# Edits to a minibinder against Probable Rubredoxin-1

The target was Probable Rubredoxin-1 from Methanocaldococcus jannaschii.

Target sequence: MVELKIACKLDGSCEKPRYRKYKCKVCGWVYDPLKGDPSQNIPPKTPFEELPDTWICPVCRGKVGKESFEPLDEWVEFDE

Starting binder sequence: GYEIIILRRKGTRLYYANVYNKDGYNVIEFRPEETPNGTIKARVWKLDVPPSEYKEVYEYGPYEEYMVEVGSVEALSLRDFMRVVVAKARSILQ

Here is the predicted structure of the unmutated complex.
């Protein structure tokens, strides 16, 4: 599945990139890519897809990884 | 005019792009390539037939036989990738 889609024109004008929020299926905590996750040294403006494979839900802690998160129909915009 | 669509494969840093002409035919493909250092890289392929033949190639195919590799692009960020993709497409279509 495609997780990013940006339209640009030949003159160089582009849509701003947008990134989905993700929700923990176990506890409901929401990863906001604009905010990142300071508790695990994830800086602001980090897309969920770029989180390391070792990243875990900061609320559930060491038992719930990225595989337990689902995308929301809620988006944030930022330039990387 | 042309439309450039930049995409990323779910769960990866594999970015790619497709360039469509005004009739909706994909005339340039930026095909993703993994890098050992995590940069964004794509090999650039173009549809190497005259524009008058685009419809026939796509309808009766296979269009892949007419794609030729013409270069590559590499970037450190999505924003830079967007810039180099647009610039490369403009250079090819000139």
């Amino acid at each position: 599945m495609v997780e990013l889609k940006i339209a640009c024109k030949l003159d160089g004008s582009c849509e701003k990139p947008r990134y989905r929020k993700y929700k923990c299926k176990v506890c409901g905590w929401v990863y906001d890519p604009l905010k990142g996750d300071p508790s695990q040294n994830i800086p602001p403006k980090t897309p969920f897809e770029e989180l390391p494979d070792t990243w875990i839900c900061p609320v559930c802690r060491g038992k719930v990884g990225k595989e337990s998160f689902e995308p929301l129909d809620e988006w944030v915009e930022f330039d990387e | 005019g042309y439309e450039i669509i930049i995409l990323r494969r779910k769960g990866t840093r594999l970015y790619y792009a497709n360039v469509y002409n005004k009739d909706g035919y994909n005339v340039i493909e930026f095909r993703p390539e993994e890098t050992p250092n995590g940069t964004i890289k794509a090999r650039v392929w173009k549809l190497d037939v005259p524009p008058s033949e685009y419809k026939e190639v796509y309808e009766y195919g296979p269009y892949e036989e007419y794609m030729v590799e013409v270069g590559s692009v590499e970037a450190l960020s999505l924003r830079d990738f967007m810039r180099v993709v647009v610039a490369k497409a403009r250079s090819i279509l000139q």

All structures and binding effects described here were computed, and would need experiments to confirm them.

## Leu7Gly, Lys10Ala and Arg90Met

Given Leu7Gly, Lys10Ala and Arg90Met, the binder was predicted to bind far worse than the starting design, which served as the reference. In the reference, binder Leu7 in the first strand lay against target Val2 and Lys5, and binder Lys10 in the following loop touched target Met1 and Glu3. Binder Arg90, in the second helix, rested on target Leu10 and hydrogen-bonded to its backbone.

The mutant could not be placed reliably on the target. Lost side-chain contact and a flexible glycine within a strand may both have contributed, but no single edit could be blamed.

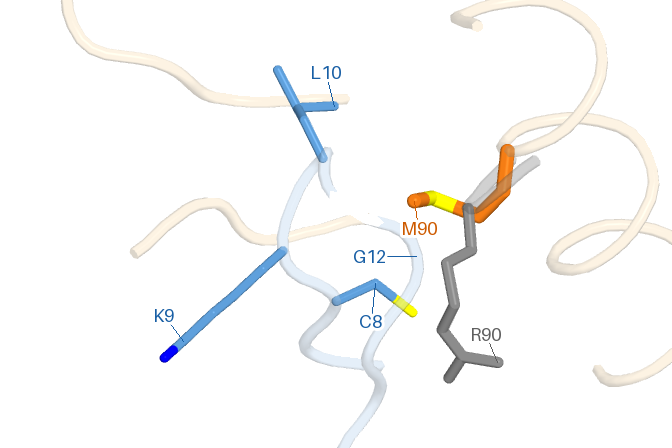
Arg90Met near target Cys8, Lys9, Leu10 and Gly12, with the old binder laid onto the new pose, the old side chain gray, the new one orange and target residues blue. Dashes in these pictures mark polar contacts in a single prediction; a bond that most other predictions lack is treated as absent in the text.

## Ile4Asp, Ile5Phe and Leu7Ile

With Ile4Asp, Ile5Phe and Leu7Ile in place, the modelled binder underperformed the reference. All three sat in the first strand, where binder Ile4 had paired with the backbone of target Cys8 and touched Cys8 and Leu10, while binder Ile5 had met target Lys5 and Ala7. No dependable pose emerged, so the new contacts were unknown. A charged aspartate beside nonpolar target residues was one plausible cost, and the bulk of phenylalanine another.

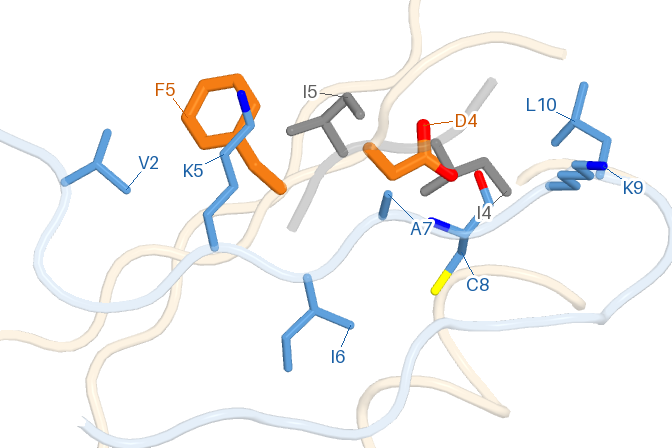
Ile4Asp and Ile5Phe beside target Val2 and the stretch from Lys5 to Leu10.

## Lys10Ile and Glu64Tyr

For this binder, Lys10Ile with Glu64Tyr was predicted to be about binding-neutral, and the reference stayed. Like the lysine, binder Ile10 made a backbone hydrogen bond to target Met1 and touched target Met1 and Glu3. Binder position 64, in a loop, had no lasting target contact with either side chain. Binder Arg13 traded its salt bridge to target Glu50 for hydrogen bonds to the backbone of target Glu49 and Leu51.

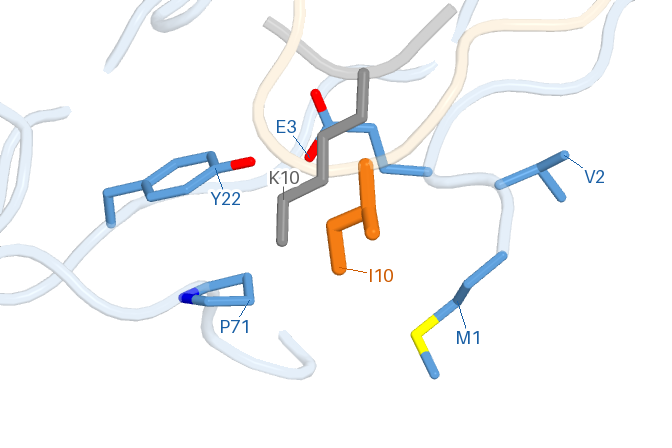
Lys10Ile with target Met1, Val2, Glu3, Tyr22 and Pro71.

## Ile4Ala

After Ile4Ala, the binder was expected to bind much as before, and the edit was not kept. Alanine retained the backbone hydrogen bond to target Cys8 but gave up the packing against target Cys8 and Leu10. Meanwhile, binder Tyr2 gained a backbone hydrogen bond to target Leu10, and binder Glu3 a salt bridge to target Lys9. Either these made up for the loss, or position 4 mattered mainly for its backbone.

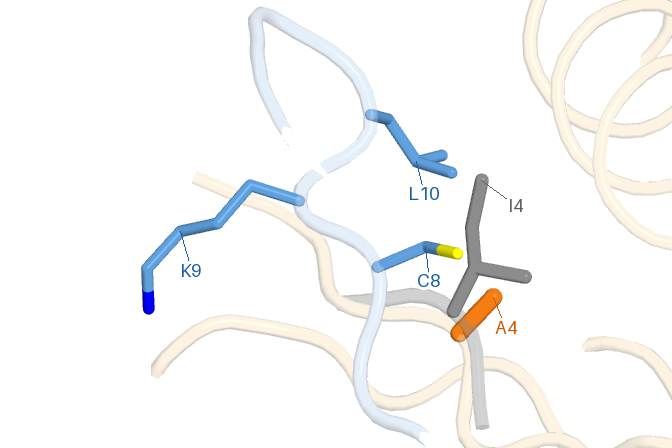
Ile4Ala beside target Cys8, Lys9 and Leu10.

## Arg9Asn and Arg90Val

Given Arg9Asn and Arg90Val, the binder was predicted to bind about as well as the reference, which was retained. At the end of the binder's first strand, Arg9 had only grazed target Met1 and Glu3, whereas asparagine settled against Met1. Binder Val90 still touched target Leu10, but its side chain could not donate the hydrogen bond that arginine had. That bond seemed dispensable, at least in this combination.

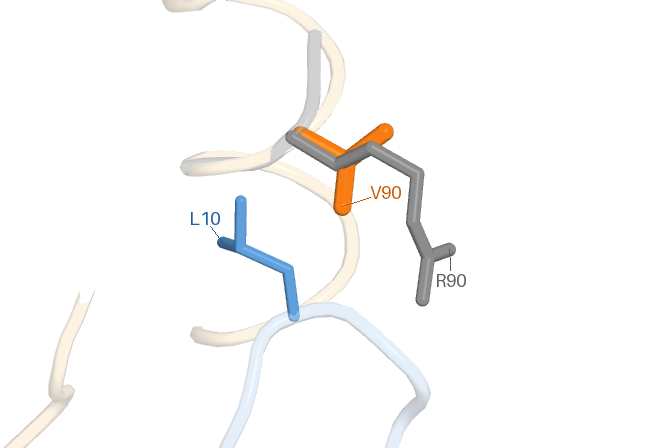
Arg90Val beside target Leu10, with the old binder overlaid on the new pose.

## Ile4Leu, Leu7Met and Lys10Asn

With Ile4Leu, Leu7Met and Lys10Asn in place, the modelled binder roughly matched the reference and did not replace it. Binder Leu4 reproduced the isoleucine's contacts with target Cys8 and Leu10, as suited a similar nonpolar side chain. Binder Met7 still reached target Val2 but no longer Lys5. Binder Asn10 kept the lysine's contacts and added a hydrogen bond to target Tyr22, though the mutant showed no net predicted gain.

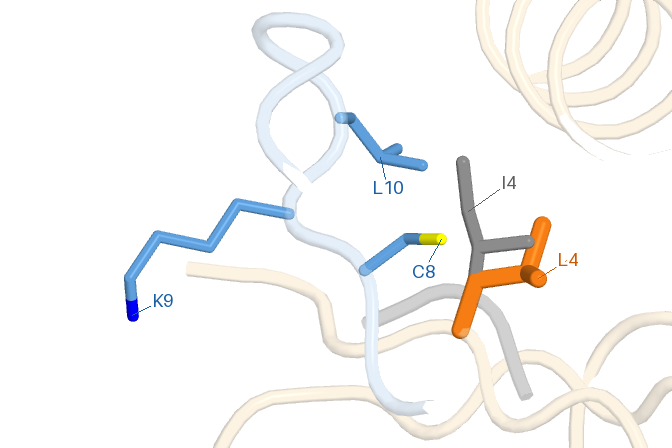
Ile4Leu beside target Cys8, Lys9 and Leu10.

## Lys10Ile

For this binder, Lys10Ile alone greatly helped predicted binding, and the mutant became the reference. Binder Ile10 kept the backbone hydrogen bond to target Met1 and extended its packing from target Met1 and Glu3 to Val2 and Pro71. A branched nonpolar side chain probably fitted this partly hydrophobic patch better than a flexible, charged lysine. Nearby, binder Ile6 came to rest on target Ile6, binder Arg8 exchanged its salt bridge to target Glu49 for one to Glu50, and the backbone of binder Gly11 switched its hydrogen bond from target Glu3 to Glu49.

The same edit had brought no predicted gain alongside Glu64Tyr. That edit may have cancelled the benefit, although the contacts did not show how.

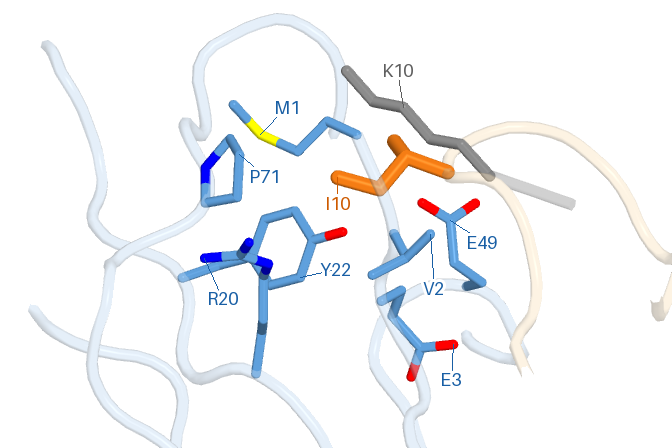
Lys10Ile among target Met1, Val2, Glu3, Arg20, Tyr22, Glu49 and Pro71.

## Arg8Leu, Tyr16Phe and Leu93Met

After Arg8Leu, Tyr16Phe and Leu93Met, the binder was expected to bind far more loosely than the new reference. Binder Arg8, in the first strand, had made backbone hydrogen bonds to target Glu3 and Leu4 and salt bridges to target Glu3 and Glu50. Binder Tyr16, in the second strand, had touched target Val2, and binder Leu93, in the second helix, target Leu10. The mutant had no trustworthy pose. Leucine's inability to form salt bridges was a plausible cause, but the edits were not separated.

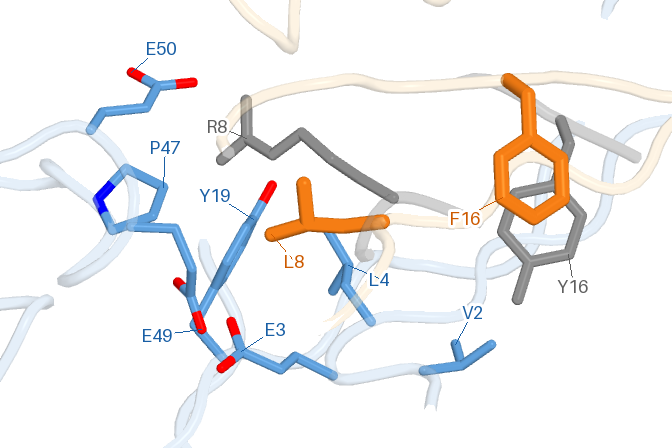
Arg8Leu and Tyr16Phe with target residues including Val2, Glu3, Leu4, Glu49 and Glu50.

## Tyr63Pro

Given Tyr63Pro, the binder was predicted to bind worse than the reference. Neither residue at this loop position made lasting contact with the target, yet binder Tyr16 lost touch with target Val2, and binder Leu78 with target Leu4. Proline restricts the backbone and may have disturbed the fold, but the contacts offered no direct explanation.

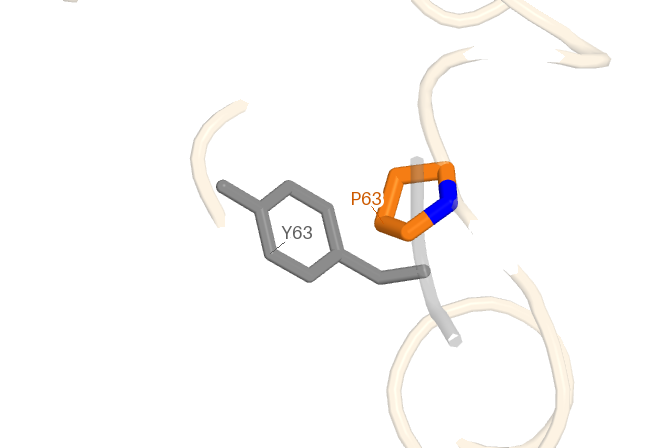
Tyr63Pro, with no target residue near enough to be drawn.

## Ile4Met, Ile5Val and Arg8His

With Ile4Met, Ile5Val and Arg8His in place, the modelled binder fell far short of the reference. Binder Met4 kept its backbone bond to target Cys8 but packed only against target Leu10, and binder Val5 met target Leu4 instead of Lys5 and Ala7. Binder His8 touched target Lys5 and Glu49, having lost the arginine's salt bridges and its backbone bond to target Leu4. A new backbone bond from binder Ile6 to target Lys5 suggested that the edits together had pulled the paired strands partly out of alignment.

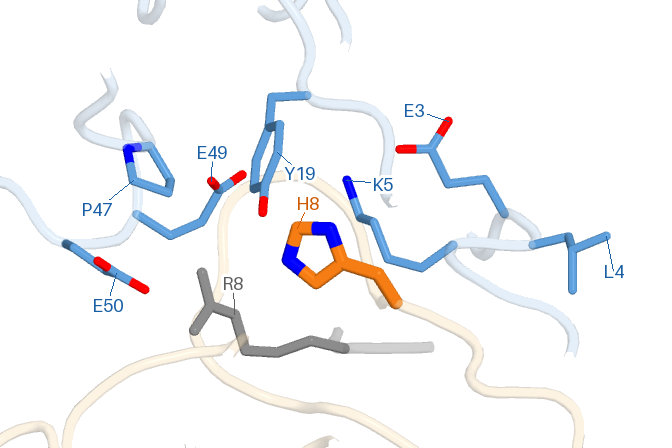
Arg8His with target residues including Glu3, Leu4, Lys5, Glu49 and Glu50.

## Ile10Lys and Arg90Glu

For this binder, Ile10Lys with Arg90Glu severely hindered predicted binding. The restored lysine held on to target Met1 but lost target Val2, Glu3 and Pro71, and the neighbouring contacts gained with isoleucine reverted. Binder Glu90 only brushed target Leu10 and made no hydrogen bond to it. Undoing Lys10Ile could have accounted for much of the drop, so the glutamate's share remained unclear.

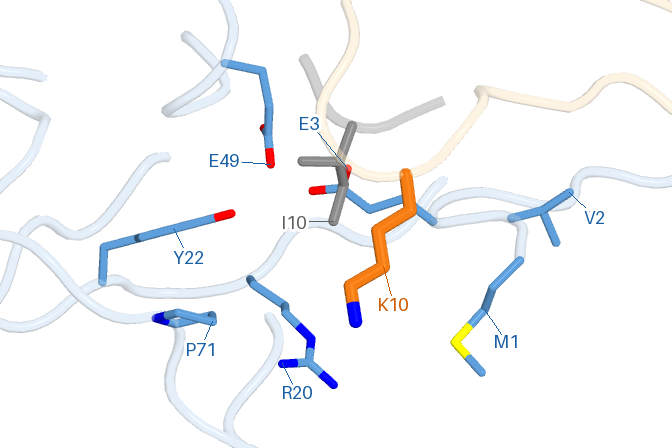
Ile10Lys with target residues including Met1, Val2, Glu3 and Pro71.

## Arg8Tyr and Ile10Met

After Arg8Tyr and Ile10Met, the binder was expected to bind far more loosely than the reference. Binder Tyr8 lay against target Leu4 and Ile6 and hydrogen-bonded to the backbone of target Arg18, but the salt bridges were gone. Binder Met10 paired with the backbone of target Val2 rather than Met1, and its side chain moved to target Leu4, Arg20, Tyr22 and Glu49. These new contacts apparently did not make up for those they displaced.

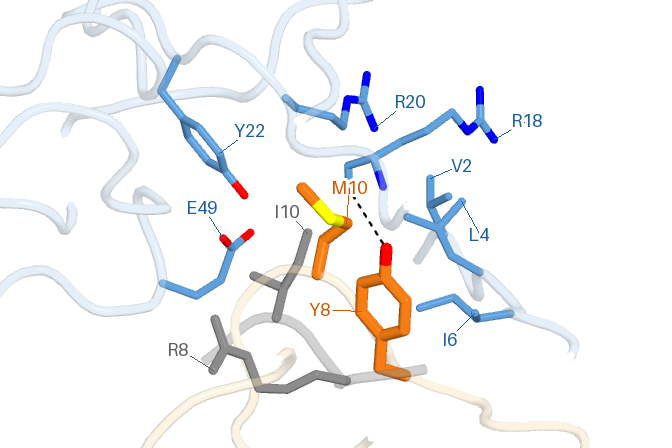
Arg8Tyr and Ile10Met with target Val2, Leu4, Ile6, Arg18, Arg20, Tyr22 and Glu49.

## Ile5Tyr

Given Ile5Tyr, the binder was predicted to bind far worse than the reference. Tyrosine touched target Lys5 and Ala7 just as isoleucine had, so its own contacts did not explain the result. Further along, binder Ile6 lost its packing with target Ile6, binder Arg8 its salt bridge to target Glu50, and binder Ile10 its contact with target Val2. Isoleucine's particular size and shape may have helped seat the strand, which would also fit the mutants that included phenylalanine or valine here.

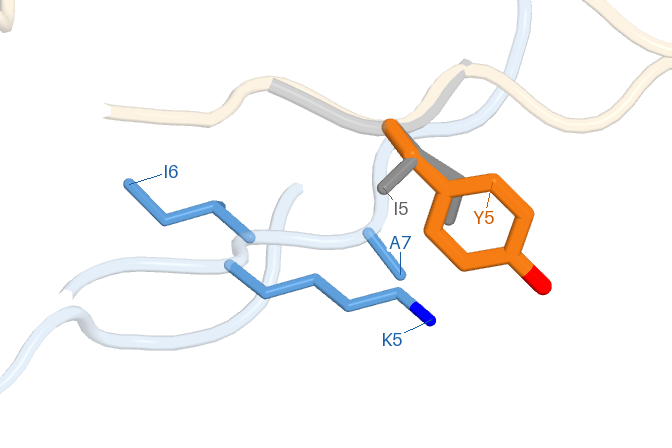
Ile5Tyr beside target Lys5, Ile6 and Ala7, with the old binder overlaid on the new pose.

## Glu3Arg, Lys46Arg and Tyr63Pro

With Glu3Arg, Lys46Arg and Tyr63Pro in place, the modelled binder underperformed the reference. Binder position 3, in the first strand, only skimmed target Ala7 and Cys8 before and after. Binder positions 46, in the fourth strand, and 63 made no lasting target contact. Binder Tyr16 and Leu78 lost the same contacts as with Tyr63Pro alone, which pointed to the proline as the likely cause.

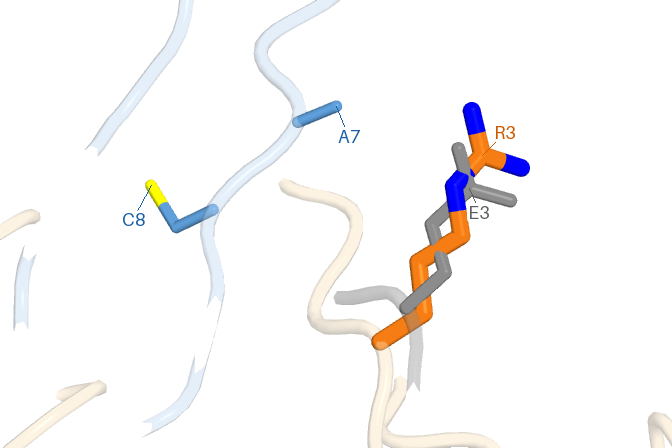
Glu3Arg near target Ala7 and Cys8.

## Arg8Phe

For this binder, Arg8Phe hindered predicted binding. Phenylalanine kept the backbone bond and packing with target Leu4, but lost the backbone bond to target Glu3 and the salt bridges to target Glu3 and Glu50. Binder Ile10 also lost its backbone bond to target Met1. This single edit suggested that the acidic patch favored a positive side chain, in line with the mutants carrying leucine, histidine or tyrosine here.

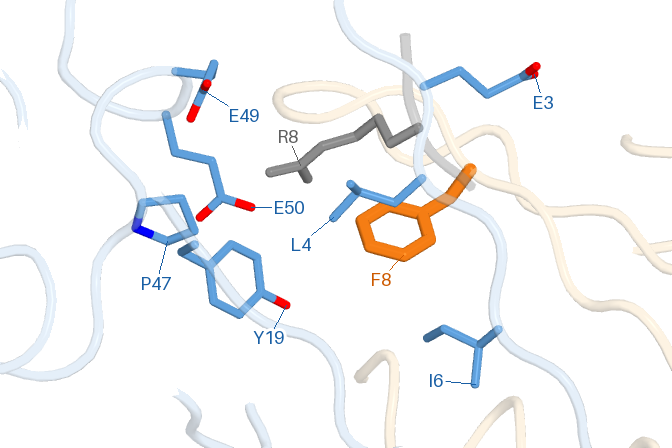
Arg8Phe with target residues including Glu3, Leu4, Ile6, Glu49 and Glu50.

## Leu7Glu and Asn21Asp

After Leu7Glu and Asn21Asp, the binder was expected to bind tighter, and both edits joined Lys10Ile in the reference. Binder Glu7 still lay against target Val2 but lacked the leucine's contact with target Lys5. Binder position 21, in a loop, made no lasting target contact before or after. Added negative charge might have suited the nearby target Lys5, but no salt bridge appeared. The contacts did not explain the gain, and neither edit could be credited alone.

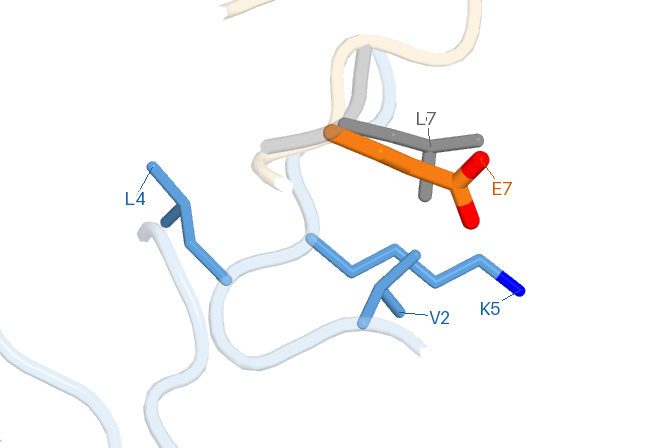
Leu7Glu beside target Val2, Leu4 and Lys5.

## Glu3Arg, Phe30Leu and Leu76Lys

Given Glu3Arg, Phe30Leu and Leu76Lys, the binder was predicted to bind slightly better than the reference, and all three were kept. Binder Glu3 had skimmed target Ala7 and Cys8, and the arginine only skimmed Cys8. Binder positions 30, in the third strand, and 76, in a loop, had no lasting target contact in either design. No new contact accounted for the small gain.

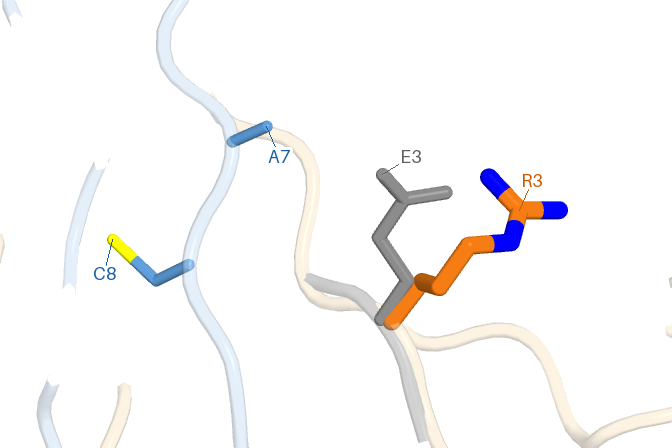
Glu3Arg beside target Ala7 and Cys8.

## The resulting design

The best design carried Glu3Arg, Leu7Glu, Lys10Ile, Asn21Asp, Phe30Leu and Leu76Lys. It was predicted to bind far better than the starting binder, and its interface was modelled with moderate confidence.

Final binder sequence: GYRIIIERRIGTRLYYANVYDKDGYNVIELRPEETPNGTIKARVWKLDVPPSEYKEVYEYGPYEEYMVEVGSVEAKSLRDFMRVVVAKARSILQ

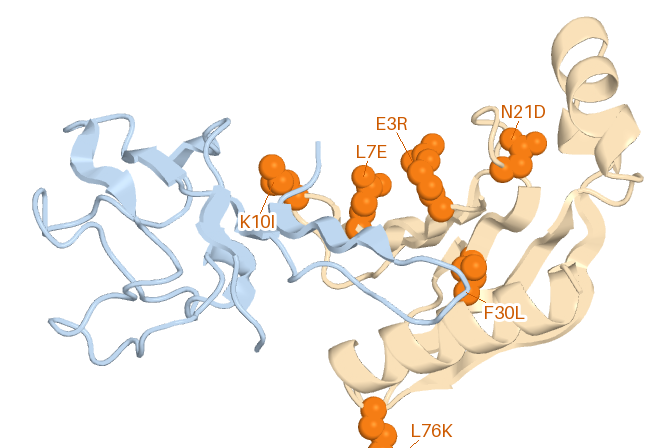
The whole final complex, with the target pale blue, the binder pale orange and the side chains that differ from the start as orange spheres.

## What the predictions favored

The predictions favored a binder whose first strand and following loop paired with the target's N-terminal stretch through the backbones of binder positions 4, 6, 8 and 10. The clearest side-chain preferences on the binder were isoleucine at 10, against target Met1, Val2, Glu3 and Pro71; arginine at 8, bridging to target Glu3 and Glu50; and isoleucine at 5, over target Lys5 and Ala7. Binder position 4 tolerated alanine or leucine, and glutamate at 7 was favored together with aspartate at 21.

Binder Ile6, along with Leu78, Met82, Val86 and Leu93 of the second helix, gave nonpolar cover to target Ile6, Cys8, Leu10 and Cys14, though none of these binder residues was edited alone. Binder Arg90 also met target Leu10, and valine appeared acceptable in its place.

The predictions argued against removing the positive charge at binder position 8, returning to lysine at 10, placing an aromatic ring at 5, or putting proline at 63, even though that loop position made no lasting contact with the target.